# Reading a minibinder's interface with a MerR family regulator

The target, a MerR family transcriptional regulator: MTTLSTAAAQPSTDPPAPADAPLLTIAQVAGRTGLTAHTLRYYEQDGLLLVPVPRSSSGQRRYREEDVAWIVLVTRLRSTGMSITGVREYAELVRQGPSTEQARLDLLLRHRERVLAQLAEVTEHLGAVDRKIDIYTARLAARN

The starting design, a 66-residue minibinder with three helices: MNFFEKIFEKLREIIKEFFEDEKDKKEGEKKSDEYLKEAKDTGNWLGALKKLAKFLKILFEIDDEN

Folding the sequences together gives this model.
Amino acid sequence: MTTLSTAAAQPSTDPPAPADAPLLTIAQVAGRTGLTAHTLRYYEQDGLLLVPVPRSSSGQRRYREEDVAWIVLVTRLRSTGMSITGVREYAELVRQGPSTEQARLDLLLRHRERVLAQLAEVTEHLGAVDRKIDIYTARLAARN
Amino acid sequence: MNFFEKIFEKLREIIKEFFEDEKDKKEGEKKSDEYLKEAKDTGNWLGALKKLAKFLKILFEIDDEN
């Protein structure tokens, strides 16, 4: 969901997932997503995933590629400030099927406006420090 | 590491390099550690970046008066 790049865009280096791709362990998903196993369990337990993650006979989680794609999206929404409640609402809309696509769009548009407002605040704050950065950069360059 | 996390970490490096006063450096590190913990607990890196940038703005404005 980032406005600078989209999580929905296929990464150019990733192959398409085959229809019967091998399932992934929680450790493999953590490696793919940069999340901890604790966070991955939390995502499932708190209702942020679309469907329960299947378990092996030994009780180990077995993630599908579509589960990973969804987790990446959740992570990006969370990293830009969407609340847990907001992500849960979005997941529920997706579970309900195509009839909710307008509601999903509306939710994401409101989120985008909040993200843009927060970026403007960051830009303002960093502008206030630019004078100091310029001063020290000039001083360090003069010492060399 | 996501885009906002990368910027957040670069700002933390600025704290370590730009403040020579040990009290200001320790205060900056304490605040940045608080915001880092919040980001890791919540996943909200943009919010953490905003807080850290605001803190640095304030800290640099105080330093200008000295």
């Amino acid at each position: 969901m980032t406005t600078l790049s989209t999580a929905a865009a296929q990464p150019s280096t990733d192959p398409p997932a085959p229809a019967d791709a091998p399932l992934l362990t929680i450790a493999q998903v953590a490696g793919r997503t940069g999340l901890t196993a604790h966070t991955l369990r939390y995502y499932e337990q708190d209702g942020l995933l679309l469907v329960p993650v299947p378990r092996s006979s030994s009780g180990q989680r077995r993630y599908r590629e579509e589960d990973v794609a969804w987790i990446v999206l959740v992570t990006r929404l969370r990293s830009t400030g969407m609340s847990i409640t907001g992500v849960r609402e979005y997941a529920e809309l997706v579970r309900q099927g195509p009839s909710t696509e307008q509601a999903r769009l509306d939710l994401l548009l409101r989120h985008r406006e909040r993200v843009l407002a927060q970026l403007a605040e960051v830009t303002e704050h960093l502008g206030a420090v630019d004078r100091k950065i310029d001063i020290y950069t000039a001083r360090l360059a003069a010492r060399n | 590491m996501n885009f906002f996390e990368k910027i957040f970490e670069k700002l933390r490096e600025i704290i370590k390099e730009f403040f020579e006063d040990e009290k200001d450096k320790k205060e900056g590190e304490k605040k940045s550690d608080e915001y880092l913990k919040e980001a890791k607990d919540t996943g909200n890196w943009l919010g953490a970046l905003k807080k850290l940038a605001k803190f640095l703005k304030i800290l640099f404005e105080i330093d200008d008066e000295n």

The site on the target had two parts: a helix end and loop at R78 to G81, and a long helical face running from V115 to R139. The binder met the first with the turn between its second and third helices, where G43, W45 and L46 made backbone hydrogen bonds to target S79. Its third helix lay along the second, mixing nonpolar packing with salt bridges, while its first helix added contacts from F4, L11 and F18.

All the structures and outcomes here were computed by a model that predicts structure, and none has been tested experimentally. Each trial applied one or two swaps to the working design, meaning the best binder so far, and was compared with it.

## Trial 1: K50→N/A53→N

The calculation disfavored K50→N/A53→N. In the binder's third helix, K50 had formed a salt bridge with target E121 and leaned on V122, while A53 had rested against target H125 and L126. The variant could not be placed on the target with confidence. Asparagine lacks lysine's charge and is more polar than alanine, so either swap could have been responsible.

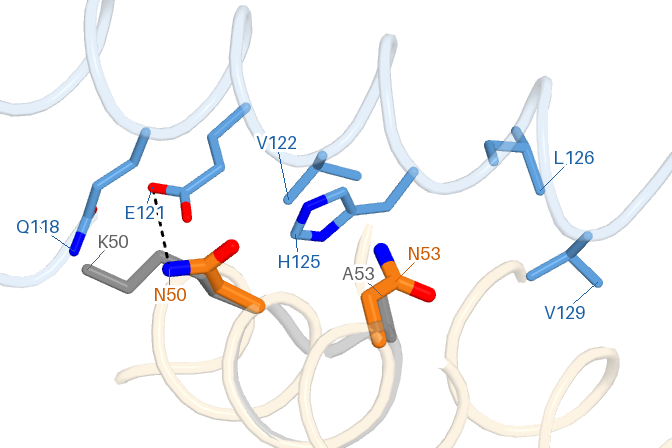
K50→N/A53→N, with old side chains in gray, new ones in orange and target residues, including E121, V122, H125 and L126, in blue. Dashes in these pictures mark polar contacts in a single prediction; only those that persist from model to model count as bonds in the text.

## Trial 2: L46→E

L46→E underperformed in silico. At the start of the binder's third helix, the leucine had nestled among target T80, V115 and Q118. With glutamate there, no reliable binding arrangement emerged. The likely cause was the cost of burying a negative charge in a spot suited to a hydrocarbon side chain.

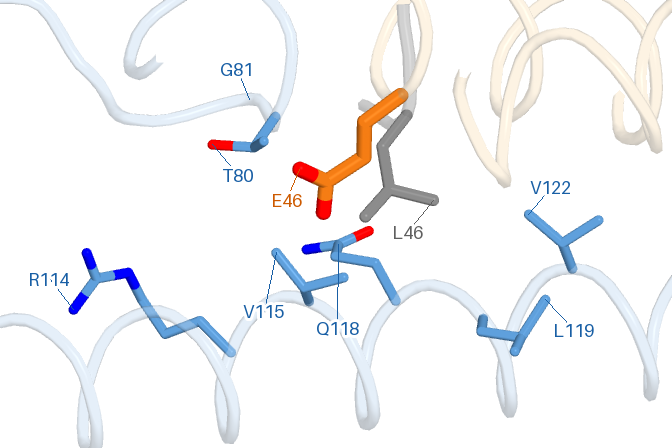
L46→E beside target T80, V115, Q118 and L119.

## Trial 3: F18→E/N44→Q

With F18→E/N44→Q, the modelled interface deteriorated. The binder's F18 had covered target I133 and Y136, and N44, in the turn, had hydrogen-bonded to the backbone of target G81. The variant's position was too uncertain to assign new contacts. Replacing an aromatic ring with a charge seems the harsher change, although the longer amide at position 44 may also have mattered.

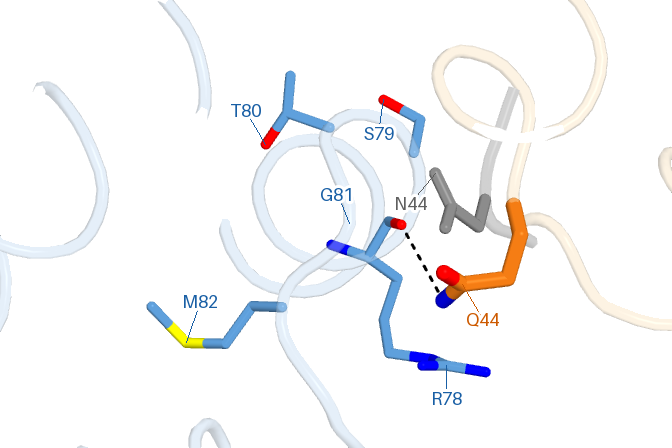
N44→Q near target S79, T80, G81 and M82.

## Trial 4: G43→A/L46→E

The pair G43→A/L46→E was disfavored by the calculation. Both binder residues had bonded to target S79 through the backbone, and the variant had no dependable placement. Glycine can adopt turn shapes that strain alanine, but L46→E had already done harm alone, so this trial could not show whether position 43 needed glycine.

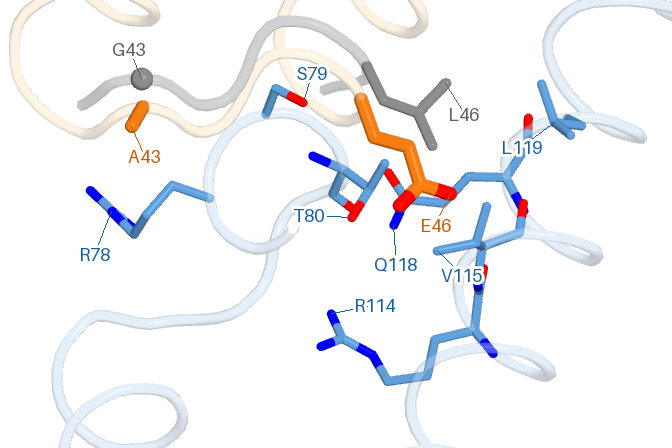
G43→A/L46→E, overlaid on the earlier design's pose, near target S79, T80, V115 and Q118.

## Trial 5: K26→E

K26→E left the computed outcome essentially unchanged and was not kept. Position 26, in the binder's second helix, made no lasting contact with the target as either lysine or glutamate, which probably explains why reversing its charge mattered so little.

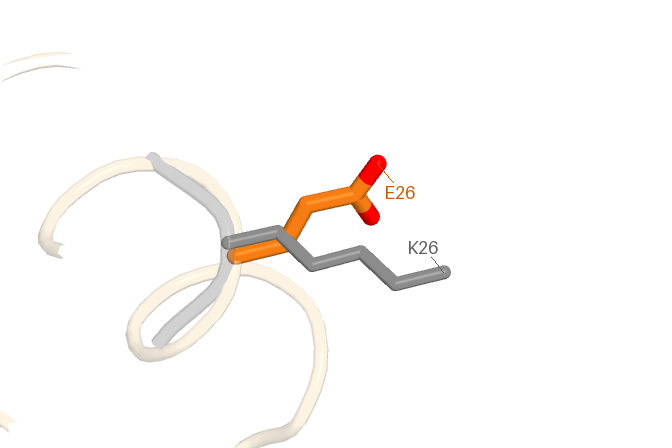
K26→E, with no target residue near enough to draw.

## Trial 6: F3→P/L46→F

F3→P/L46→F fell short of the working design in silico. The binder's F3 had no regular partner on the target, whereas L46 had fitted against target T80, V115 and Q118. The model could not settle on a complex for the variant. A rigid ring may have been too bulky for the leucine's place, or proline may have disturbed the start of the first helix.

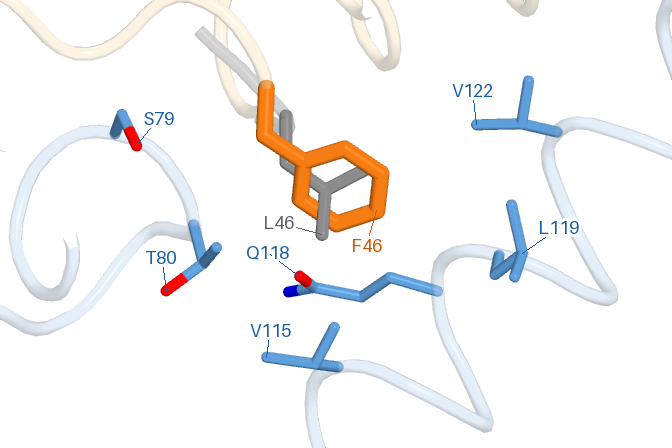
L46→F among target T80, V115, Q118 and L119.

## Trial 7: A53→R/K57→S

The modelled interface deteriorated after A53→R/K57→S. These binder residues sat one helical turn apart, A53 against target H125 and L126, and K57 against target H125 and A128. No trustworthy new contacts could be read. Arginine plausibly crowded a place where the helices came close, though serine also removed the long side chain at position 57.

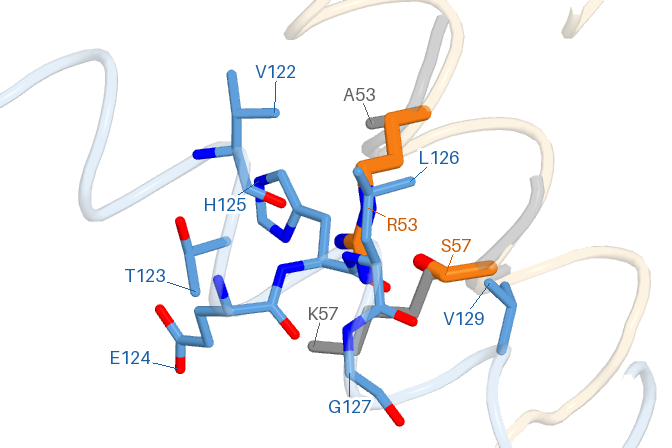
A53→R/K57→S, superimposed on the earlier design's pose, beside target V122, H125, L126 and V129.

## Trial 8: F19→L/E29→L

The calculation favored F19→L/E29→L, and this variant became the working design. Position 19, in the loop after the binder's first helix, and position 29, in its second helix, had no consistent target contact before or after.

The changes appeared elsewhere. The binder's F4 gained packing against target S79, and its E20 now lay against target Y136 and hydrogen-bonded to it, while its N44 lost the hydrogen bond to target G81. The leucines may have adjusted the binder's own packing and repositioned the loop, but neither was tested alone.

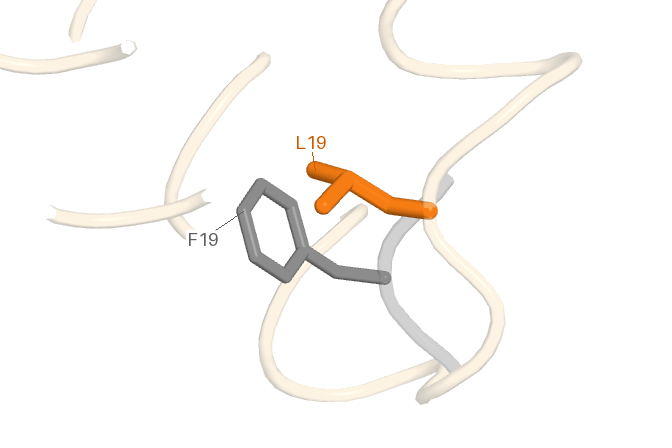
F19→L, with no target residue close enough to show.

## Trial 9: A48→S

A48→S outperformed the working design in silico and was carried forward. Although it lay in the binder's third helix near the interface residues L46 and L49, position 48 did not steadily engage the target as alanine or serine. The swap added only a hydroxyl group, and the contacts did not explain the gain.

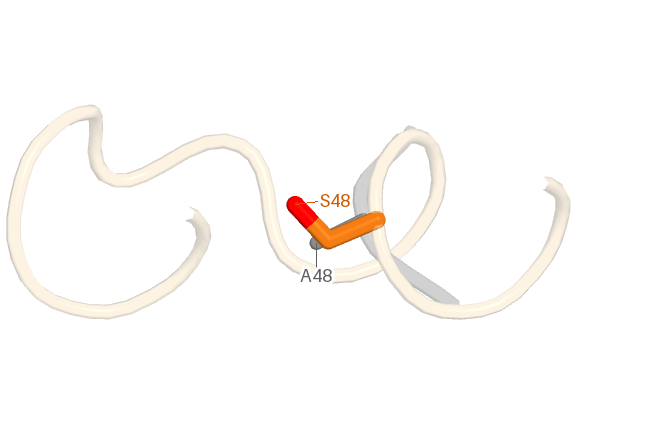
A48→S, with no target residue in drawing range.

## Trial 10: I14→V

The calculation was indifferent to I14→V, so isoleucine stayed. In the binder's first helix, I14 had only grazed target V129, and valine brushed both V129 and I133. With such loose contact, shortening one branched nonpolar side chain by a carbon apparently cost little.

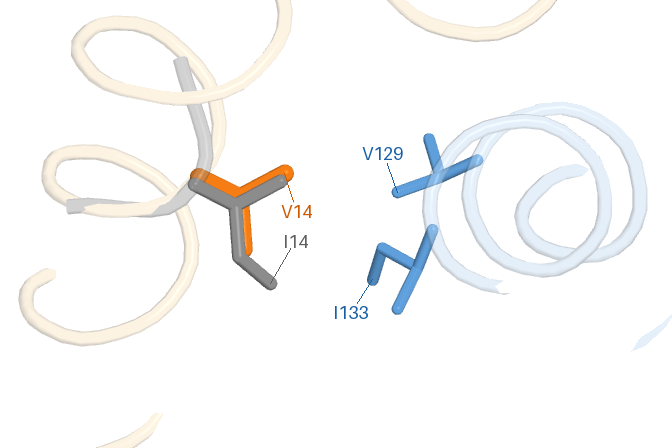
I14→V next to target V129 and I133.

## Trial 11: G47→Q

G47→Q was disfavored by the calculation. Near the start of the binder's third helix, glycine and glutamine alike made only glancing contact with target Q118, so the contacts offered no clear reason. One possibility is that a larger side chain was awkward so close to L46 and the turn.

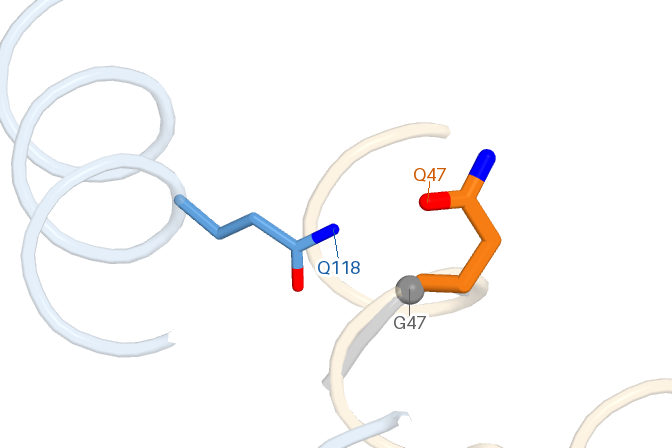
G47→Q beside target Q118.

## Trial 12: D24→L/S32→L

With D24→L/S32→L, the modelled interface improved, and both swaps joined the working design. These positions in the binder's second helix stayed off the interface, but its F18 gained packing against target K132. Leucine suits a helix better than aspartate or serine does, so a steadier fold is a reasonable guess. The contribution of each swap remained unknown.

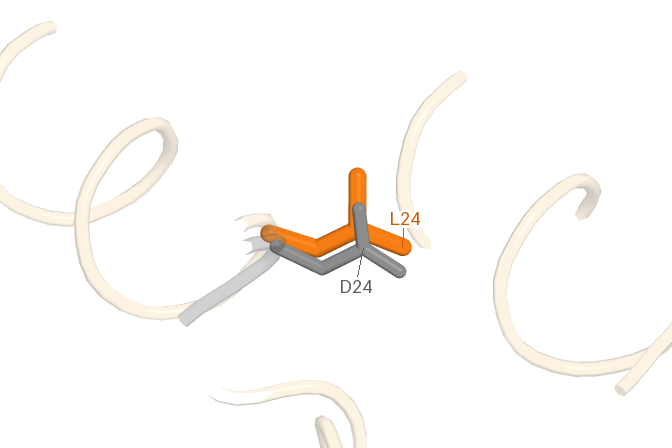
D24→L, with no target residue close enough to appear.

## Trial 13: F60→S

F60→S underperformed by a wide margin in silico. Near the end of the binder's third helix, the phenylalanine had spread across target A128, V129 and K132. Serine hardly reached them. The binder's E61 also lost a salt bridge with target R131, and new packing of binder D63 against target K132 did not compensate.

Alanine, valine and the hydrocarbon stem of lysine together offer a nonpolar surface. A broad ring can cover it, and a short, polar serine most likely left it exposed.

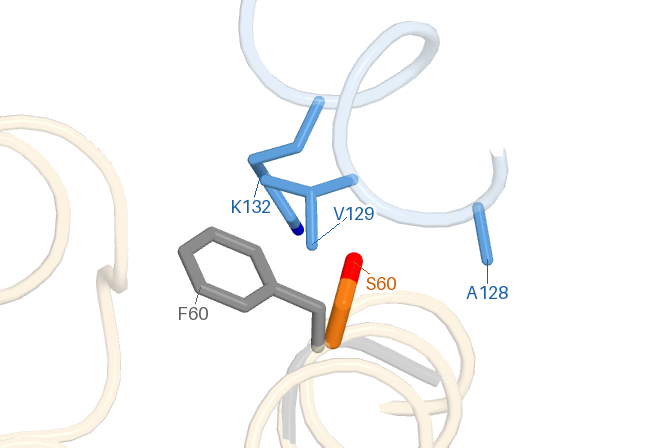
F60→S facing target A128, V129 and K132.

## Trial 14: W45→R/K54→R

The calculation disfavored W45→R/K54→R. Locally, little was lost in the binder's third helix: R45 kept tryptophan's backbone bond and packing with target S79 and added a hydrogen bond to it, while R54 lay against target H125 as lysine had.

Farther away, binder F18 lost its packing on target K132, binder F60 lost target A128, and the salt bridge from binder E61 to target R131 disappeared. One or both arginines may have shifted how the binder sat. An extra hydrogen bond was no guarantee of a better design.

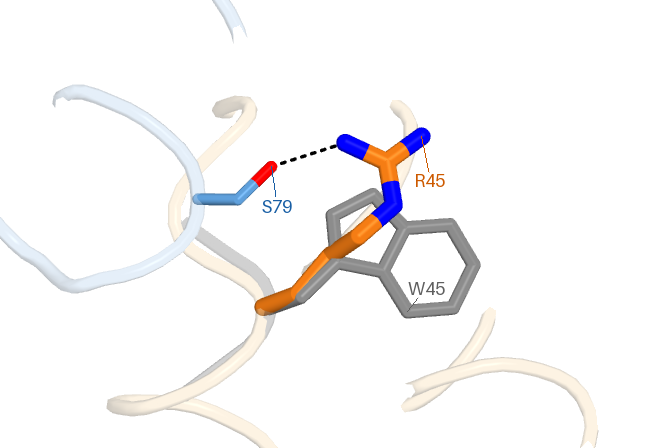
W45→R alongside target S79.

## Trial 15: K26→E

Tried on the updated working design, K26→E again made no appreciable difference in silico and was left out. Neither side chain held a contact with the target, so this binder position appeared to tolerate either charge even with the new leucines in its helix.

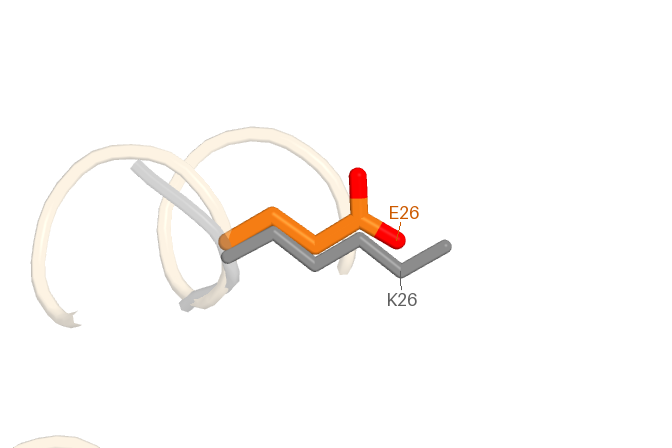
K26→E, too far from the target for any of its residues to be drawn.

## Trial 16: K57→V/E61→Q

After K57→V/E61→Q, the modelled interface deteriorated sharply. In the binder's third helix, valine kept lysine's contact with target H125 and added A128, but glutamine gave up the salt bridge to target R131 and found no replacement. The binder's I14, F18 and E20 also lost packing against target V129, K132 and Y136, respectively.

Valine branches close to the backbone and is less comfortable in a helix, so it may have altered the fit. The lost charge could have contributed too, and the trial could not separate the two effects.

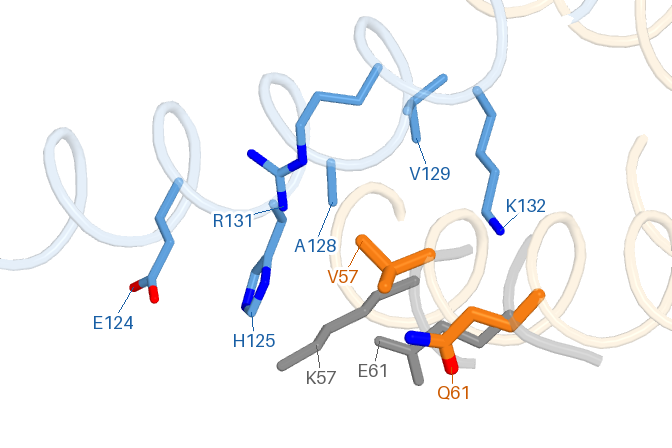
K57→V/E61→Q opposite target H125, A128, R131 and K132.

## Trial 17: I7→Q

I7→Q was favored by the calculation and kept. Neither residue at this position in the binder's first helix had a persistent target contact. Binder I14 gained packing against target I133, while binder L11 and F18 lost theirs against target L126 and K132, respectively, and the bridge from binder E61 to target R131 went as well.

The first helix may have settled differently, but these contacts did not account for the improvement. They did suggest that losing the E61 bridge was not enough to explain the earlier setbacks.

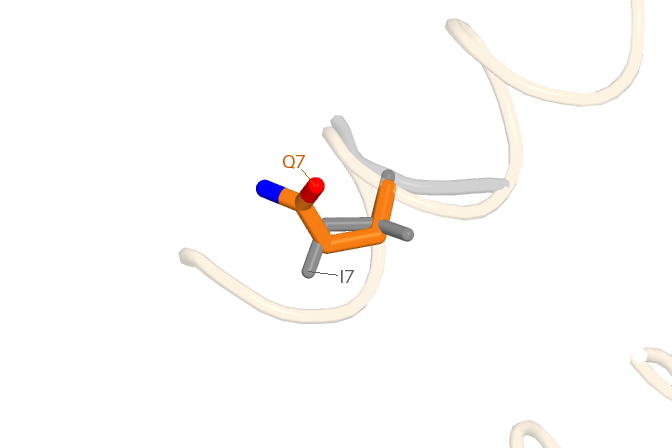
I7→Q, with no target residue near enough to include.

## The final design

The best design overall: MNFFEKQFEKLREIIKEFLEDEKLKKEGLKKLDEYLKEAKDTGNWLGSLKKLAKFLKILFEIDDEN

It carried I7→Q/F19→L/D24→L/E29→L/S32→L/A48→S, far outperformed the starting design in silico, and had a confidently predicted interface.

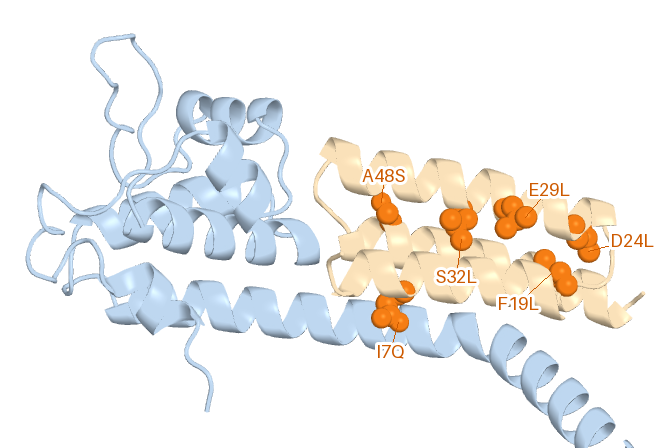
The whole final complex, with the target in pale blue, the binder in pale orange and side chains that differ from the start as orange spheres.

## What this target wants from a binder

The predictions favor a turn that meets the target's R78 and S79 through backbone hydrogen bonds, here from binder T42, G43, W45 and L46, followed by a helix with a well-fitted nonpolar face. Single swaps gave the clearest support for leucine at binder position 46, against target T80, V115, Q118 and L119, and for a large nonpolar side chain such as phenylalanine at position 60, over target A128, V129 and K132.

Between them, the favored design kept L49 and a small A53 against the target's V122 to H125 region, with its K54 and K57 also resting on H125. Complementary charges paired binder K50 with target E121, and binder D63 and D64 with target K132. The binder's F4 supported the S79 end of the site, and its I14, F18 and E20 covered the end around target I133 and Y136. Valine was tolerated at position 14, but the others were changed only in pairs or not at all, so their individual needs are less certain.

The predictions argue against a negative charge at binder position 46, a small polar residue at 60 and glutamine at 47. More tentatively, they discourage extra bulk at 46 or 53 and replacing the lysines at 50 or 57. Every retained swap lay at a position without steady target contact, so the calculations favor preserving the binding face while tuning the scaffold behind it.